A lone lysine supplies the only positively charged side chain in a site built mostly from loops. The target is a DUF4843 domain-containing protein from Cytophagaceae, possibly just one domain of it, and the binder is a helical minibinder of 67 residues. All structures and binding effects described here are computed, and none is measured.

Target sequence: MKKQSILFCLAVLTCAACKQDDPAADPASILQGNYTAFTYRGNSTPLPYPINGKTFTLQIKRITKDTVQVDIQATPNDGFSPGENRSYPKAYIVSVPNGQGKYTFNVYLTPRPSSNLGSLKDAFQFYNSDNSQADYYYVPVGGNPAIEVATRIKRTQ

Starting binder: SAAEKYLGWLRDIYDAATPGQRRDFVRDLESAVDSFTPDQLRALLEFKRLEGIPGAEKAEKRLRELE

Structure prediction before any mutation:
């Protein structure tokens, strides 16, 4: 089940009378860094990581202003979800107006057509104003591809 | 197998959850079973990682419907 409503109106939700800041010139340099899982959001009430000793960390490394490499290390790395190592050699960043005159970022780990940017499957959606925290949406290894889960990640430097 | 490990992860989540979270988990599981492939349903039944969780018994009914 998708965790977010499709928001055709994200751009329409920006206040026409409000001053919209310019998008960041180099989103990849803003997002580059180390992150760790801290909240599992696969049910109505979030669970803190680690869960039964299982967690993950990830690194975002700049390639260009709009592209990054993302590497994920599971603890333990034994091929179960979410505990599988993953590597995304080229992920794309899209700046998204937040409706308050600023931008957040979506990081799409897998390619998709522009008509499907509303889908957050295999994506990070940064949600806080300093871009230190994101929802990571994924399909667990061995899971049903129609069912994705979210885990909150936070920057650790 | 990947399927068995996924079901083990779902069990870990359920075991860590509060009673209210377990009710929500069951609702989500029951909905998800409608989207499982026959192979995923067979894994659910074979590995019994979710035994005793109400949504899991729906899998046998669903598999019979698809076969």

Each mutant is built from the best design so far, called the reference, and compared with it. Target residues are labelled as such, and all others belong to the binder.

## Mutant 1

Ala17 to Ser, Asp28 to Gln and Ala32 to Val together rank higher than the starting design. On helix 2, Val32 rests against target Ile147 as alanine did, but offers more nonpolar surface. Gln28 removes a negative charge and grazes the same isoleucine, while Ser17 stays peripheral in its loop. Trp9 also gains contact with target Val149. Better hydrophobic packing is a plausible cause, though no substitution is tested alone. All three enter the reference.

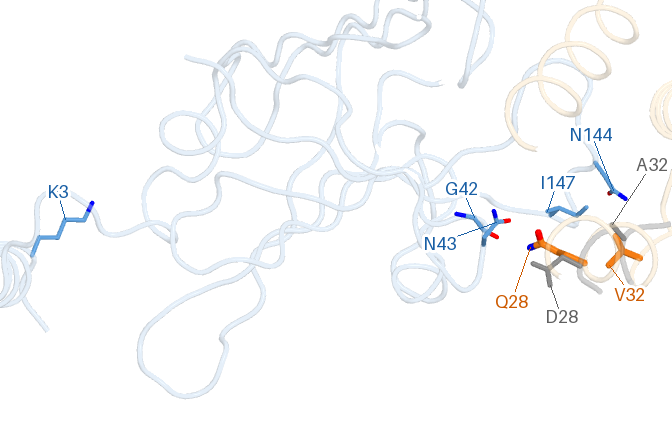
Asp28 to Gln and Ala32 to Val near target Asn43, Asn144 and Ile147, with old side chains gray, new ones orange and target residues blue. Each close-up shows one of several predicted models, with close polar atoms joined by dashes; the text follows the consensus of the predictions, so the two can differ.

## Mutant 2

With Thr18 to Ser, Glu30 to Leu and Pro38 to Ala, the rank is essentially unchanged. None of these positions holds a steady contact with the target before or after, which probably explains the tolerance. The reference stays.

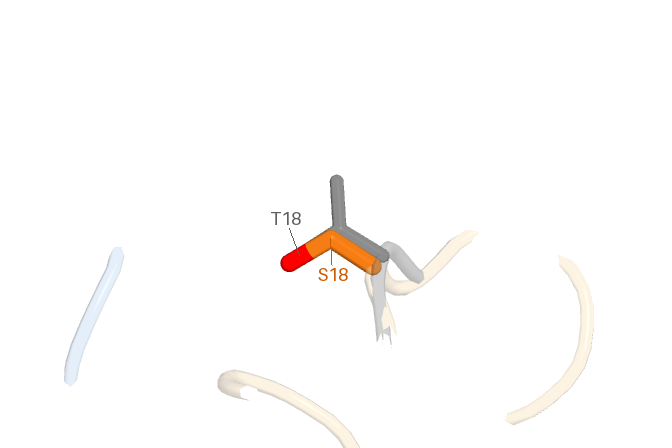
Thr18 to Ser, with no target residue near enough to draw.

## Mutant 3

Ala16 to Val, Gln21 to Trp, Phe25 to Asn and Val32 to Gln make a mutant that is far inferior by the score. It has no reliable docked model, so only the old contacts offer clues. Gln21 hydrogen bonds to the backbone of target Thr45 and Pro46, a role that bulky tryptophan is unlikely to reproduce. Gln32 would also bring a polar amide up to target Ile147.

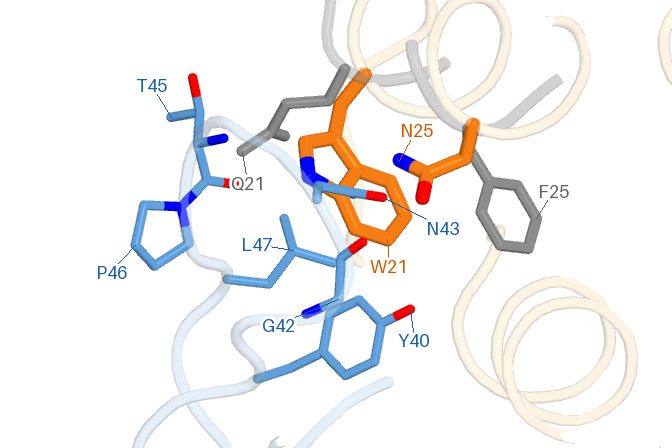
Gln21 to Trp and Phe25 to Asn, overlaid on the reference pose near target Tyr40, Asn43, Thr45 and Pro46.

## Mutant 4

After Ile13 to Lys, Gln28 to Leu and Ser35 to Thr, the modelled interaction gets much weaker, and the binder cannot be placed with confidence. Ile13, on helix 1, lies against target Tyr40 and Phe80, where burying a charge would probably be costly. Thr35 may also disturb the hydrogen bond from Ser35 to target Asn144.

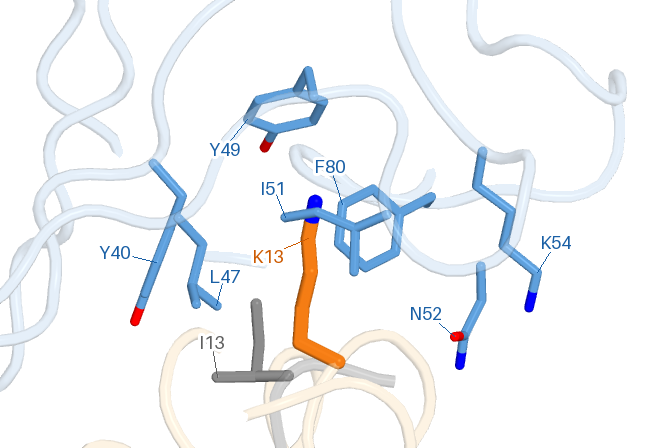
Ile13 to Lys, overlaid on the reference pose near target Tyr40, Ile51 and Phe80.

## Mutant 5

Combining Asp12 to Thr, Ile13 to Arg, Ser17 to Met and Gln28 to Asp ranks far lower, with no dependable pose. In the reference, Asp12 forms a salt bridge with target Lys54, the site's lone lysine, and a hydrogen bond with target Asn52. Neutral threonine cannot supply that charge pair, and Arg13 again puts a cation beside aromatic packing partners. Either could contribute.

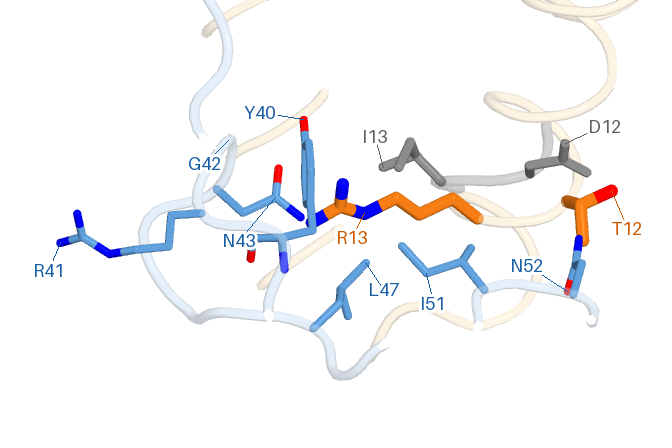
Ile13 to Arg and Asp12 to Thr, overlaid on the reference pose near target Tyr40, Ile51 and Asn52.

## Mutant 6

Arg11 to Ala, Ser17 to Pro, Gln28 to Met and Phe36 to Ser prove far inferior by the score, and the docking is uncertain. Of the residues replaced, only Phe36 makes substantial contact, reaching from a loop to target Asn144 and Ile147. Serine is likely too small to cover that surface, and Pro17 may additionally constrain the turn after helix 1.

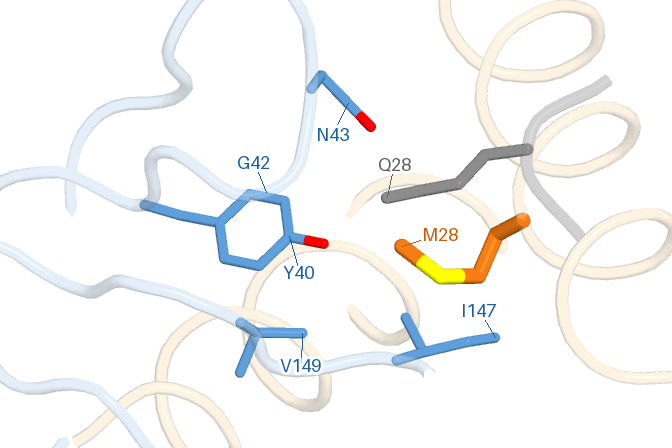
Gln28 to Met, overlaid on the reference pose near target Tyr40, Asn43 and Ile147.

## Mutant 7

The predicted interaction weakens sharply with Asp12 to Ser, Ile13 to Tyr and Gln21 to Leu. No convincing pose emerges. Serine lacks the charge that pairs with target Lys54, and leucine's side chain cannot hydrogen bond to the target backbone. Tyrosine may be too large for the space Ile13 fills.

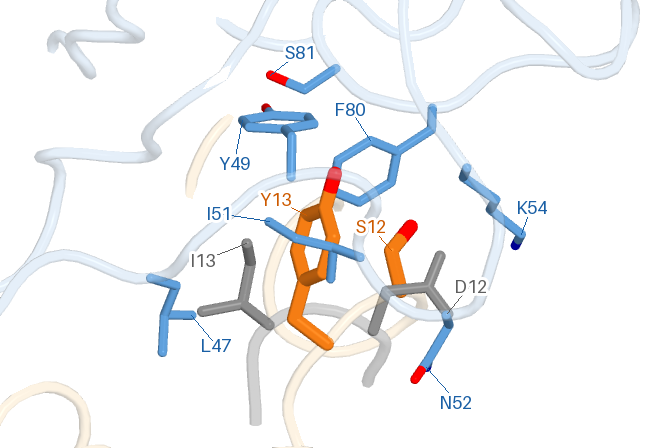
Asp12 to Ser and Ile13 to Tyr, overlaid on the reference pose near target Asn52, Lys54 and Phe80.

## Mutant 8

Ala2 to Gly, Asp12 to Ser, Ile13 to Ala and Ala16 to Arg rank much lower and leave the pose unresolved. Besides removing the salt bridging carboxylate, this set shrinks the side chain against target Tyr40 and Phe80, perhaps leaving a gap. Arg16 would add bulk and charge near target Leu47 and Ile51.

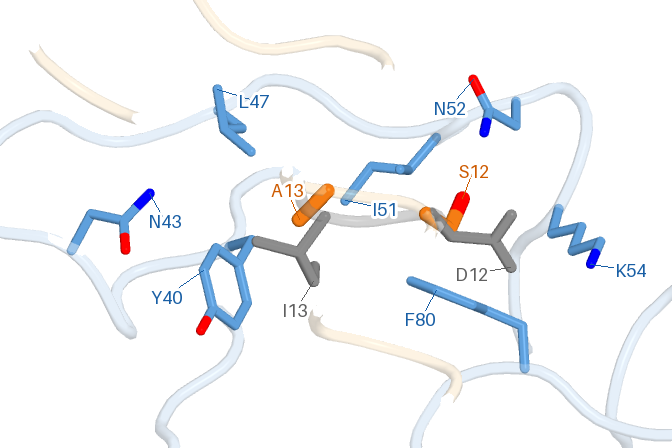
Asp12 to Ser and Ile13 to Ala, overlaid on the reference pose near target Tyr40, Lys54 and Phe80.

## Mutant 9

A mutant carrying Ala2 to Trp, Asp12 to Ile, Asp15 to Pro and Val32 to Gln is greatly inferior by the score. Its placement is unreliable, but the chemistry suggests causes. Isoleucine offers nothing polar to target Asn52 or Lys54, and proline may distort the end of helix 1. The reference is still mutant 1.

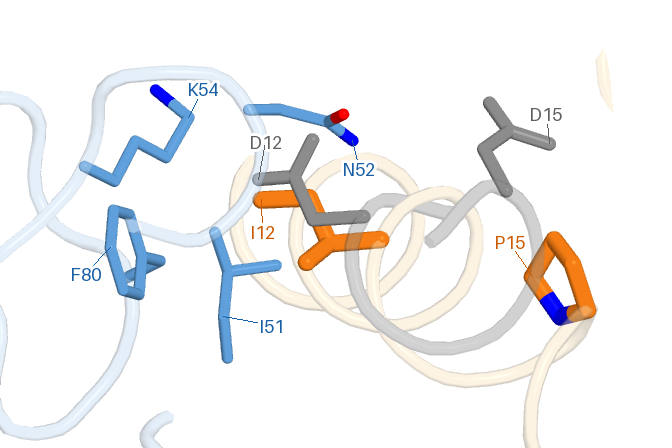
Asp12 to Ile and Asp15 to Pro near target Asn52, Lys54 and Phe80.

## Mutant 10

Glu4 to Ala, Leu10 to Met, Asp15 to Arg and Lys61 to Arg rank far higher. Direct contacts do not explain this: Arg15 only brushes target Asn52, as aspartate did, and the other three have no steady partner in the target.

The interface shifts elsewhere. Gln28 and Leu29 settle against target Ile147, and Gln40 gains a hydrogen bond to target Asn144, while Trp9 leaves target Tyr40. Altered helix packing or a more positive net charge could be responsible. All four substitutions are carried into the new reference.

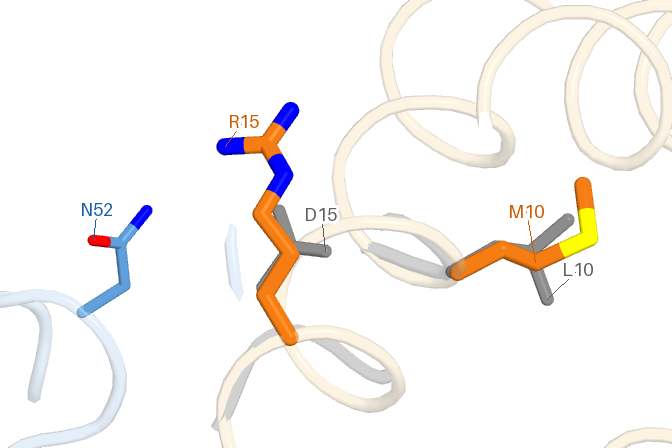
Asp15 to Arg and Leu10 to Met, shown with target Asn52.

## Mutant 11

With Lys5 to Arg, Tyr6 to Ile, Asp12 to Glu and Val32 to Ile, the modelled interaction gets much weaker and no trustworthy pose remains. The charges that pair Lys5 with target Glu84 and Asp12 with target Lys54 are preserved, but longer side chains may fit poorly. Ile6 gives up the ring lying on target Pro140, Gly142 and Gly143, and Ile32 could crowd target Ala146 and Ile147.

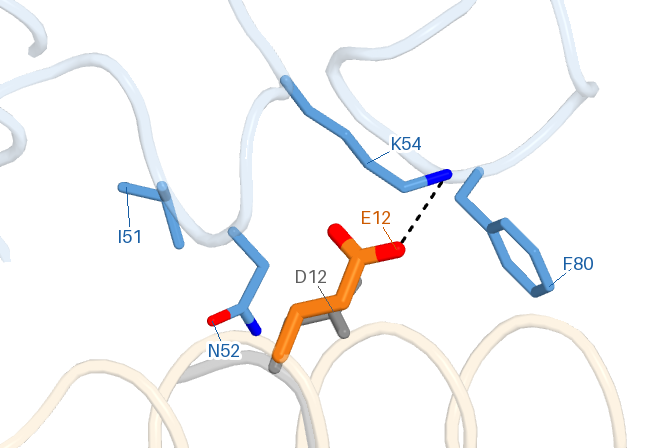
Asp12 to Glu near target Asn52, Lys54 and Phe80.

## Mutant 12

Tyr6 to Gln, Asp24 to His and Gln40 to Asn are far inferior by the score. Gln6 touches target Gly143 but loses target Pro140 and Gly142. On helix 3, the shorter Asn40 drops the hydrogen bonds that glutamine makes to target Asn144 and the backbone of target Gly142 and Gly143. His24 gains a hydrogen bond to the backbone of target Asn43, apparently too little to offset the looser hold on the glycine loop.

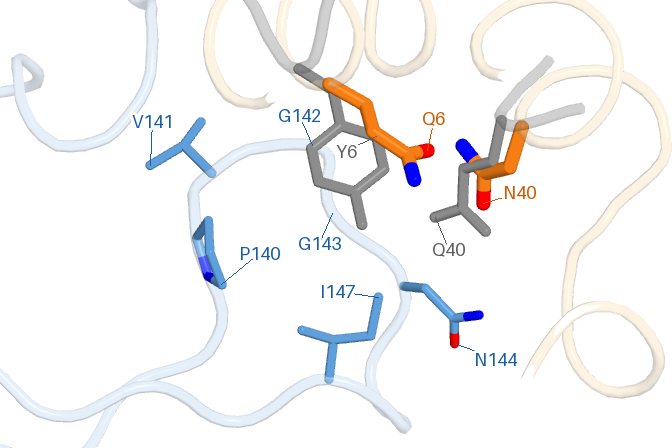
Tyr6 to Gln and Gln40 to Asn beside the target loop from Pro140 to Asn144.

## Mutant 13

The combination of Tyr6 to Phe, Glu30 to Asp and Ser35 to Ala ranks lower. Phe6 keeps the two target glycines and gains a backbone hydrogen bond to target Val141, but loses target Pro140. Ala35 still bonds to target Asn144 through its backbone, and Asp30 makes no steady contact. Gln28 and Leu29 slip off target Ile147, so lost packing may account for the decline.

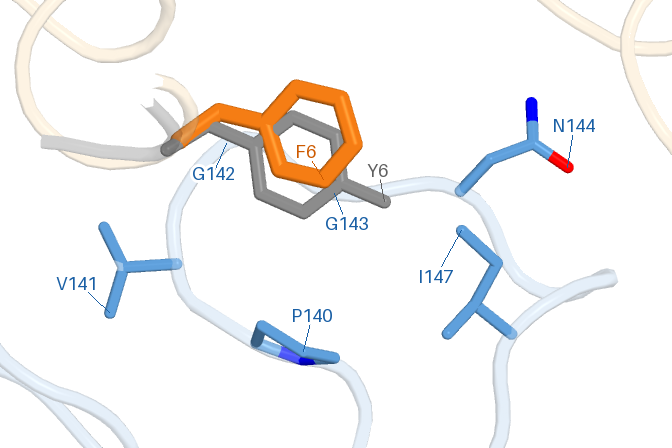
Tyr6 to Phe near target Pro140, Val141, Gly142 and Gly143.

## Mutant 14

Ala2 to Val, Asp12 to Asn, Leu29 to Tyr and Phe36 to Tyr greatly weaken the modelled interaction. Asn12 still hydrogen bonds to target Asn52 but forms no salt bridge with target Lys54, hinting that shape cannot replace charge. Tyr36 also loses target Ile147, and the bonds from Ser35 and Gln40 to target Asn144 disappear. Val2 gains target Gly142 and Tyr29 keeps target Ile147, without rescuing the mutant.

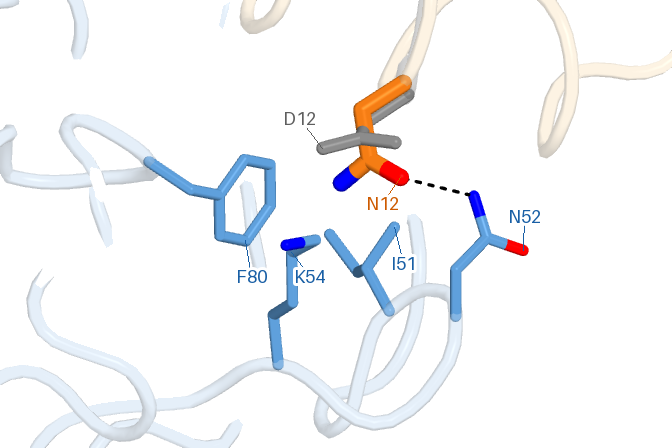
Asp12 to Asn near target Asn52, Lys54 and Phe80.

## Mutant 15

Lys5 to Tyr, Asp12 to Thr and Gln28 to Asp are inferior by the score. Tyr5 keeps contact with target Gly79 and Val141 but forfeits the salt bridge to target Glu84. Thr12 trades target Asn52, Lys54 and Phe80 for target Pro82, and Asp28 only skims target Ile147. The lost charge pairs are a likely cause. The decline is milder than in mutant 5, which shares Thr12 and Asp28, hinting that Ile13 matters, although the two differ elsewhere too.

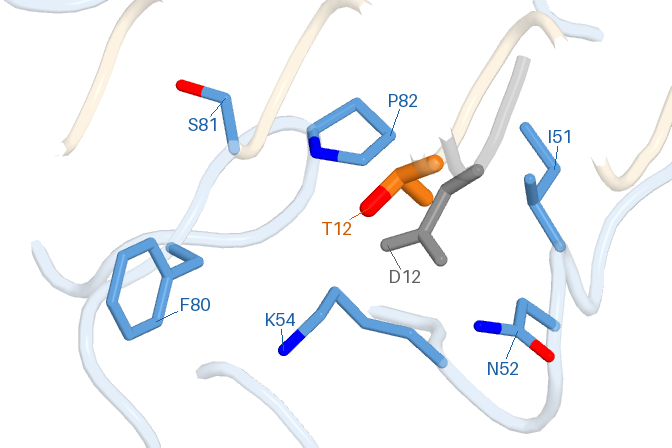
Asp12 to Thr near target Asn52, Lys54, Phe80 and Pro82.

## Mutant 16

For Tyr6 to Phe, Ile13 to Tyr, Leu29 to Met and Phe36 to His, the rank is far lower and the pose undetermined. Tyr13 may again crowd target Tyr40 and Phe80, while histidine offers target Ile147 a smaller, more polar ring.

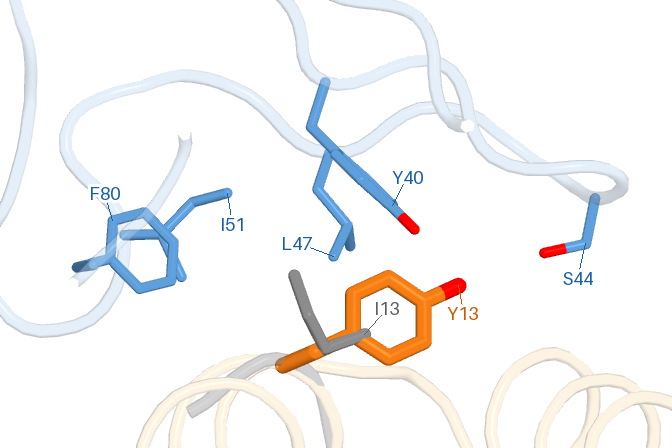
Ile13 to Tyr, overlaid on the reference pose near target Tyr40, Ile51 and Phe80.

## Mutant 17

Tyr6 to Phe, Asp12 to Gly, Ala16 to His and Phe36 to Leu give a much weaker modelled interaction, without a credible pose. Glycine removes the side chain that engages target Asn52 and Lys54, and it may loosen helix 1. Leu36 probably covers target Asn144 and Ile147 less well than a ring.

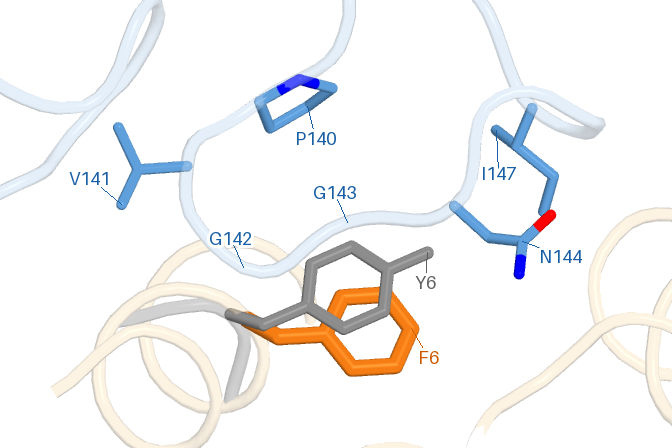
Tyr6 to Phe, overlaid on the reference pose near target Pro140, Gly142 and Gly143.

## What the predictions favor

The best design is mutant 10, which ranks far above the start and has a confidently predicted interface. It carries Ala4, Met10, Arg15, Ser17, Gln28, Val32 and Arg61.

Final binder: SAAAKYLGWMRDIYRASTPGQRRDFVRQLESVVDSFTPDQLRALLEFKRLEGIPGAEKAERRLRELE

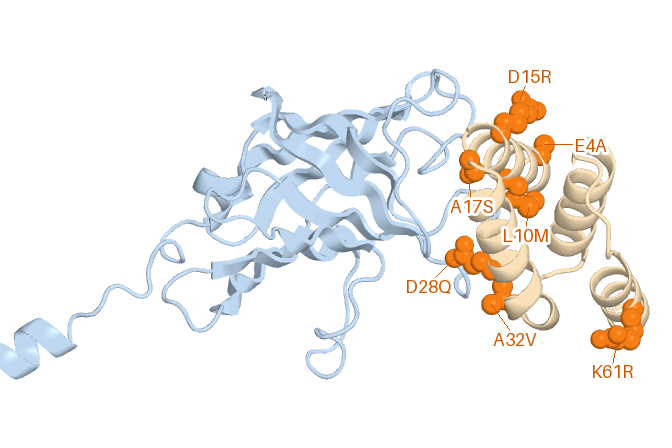
The whole final complex, with the target pale blue, the binder pale orange and side chains that differ from the start as orange spheres.

Because substitutions come in groups, preferences at single positions are inferences. On helix 1, the predictions favor a short carboxylate at position 12 for target Lys54 and Asn52, and lysine at position 5 for target Glu84. They favor a medium, branched hydrophobe at position 13 against target Tyr40 and Phe80, and tyrosine at position 6 over the target's glycine loop. Trp9, never substituted, lies against target Phe80, Pro140 and Val149.

Target Ile147 is best served by Leu29, Val32 and Phe36, with neutral Gln28 alongside. Glutamines at positions 21 and 40 supply amides long enough to reach the target's loop backbones, and the backbone of Ser35 bonds to target Asn144.

The models argue against replacing Asp12, putting charged, very small or aromatic side chains at position 13, shortening Gln40, or adding polarity at positions 32 and 36. They leave more freedom away from the interface, where a set of substitutions can be neutral or can improve the predicted fit indirectly.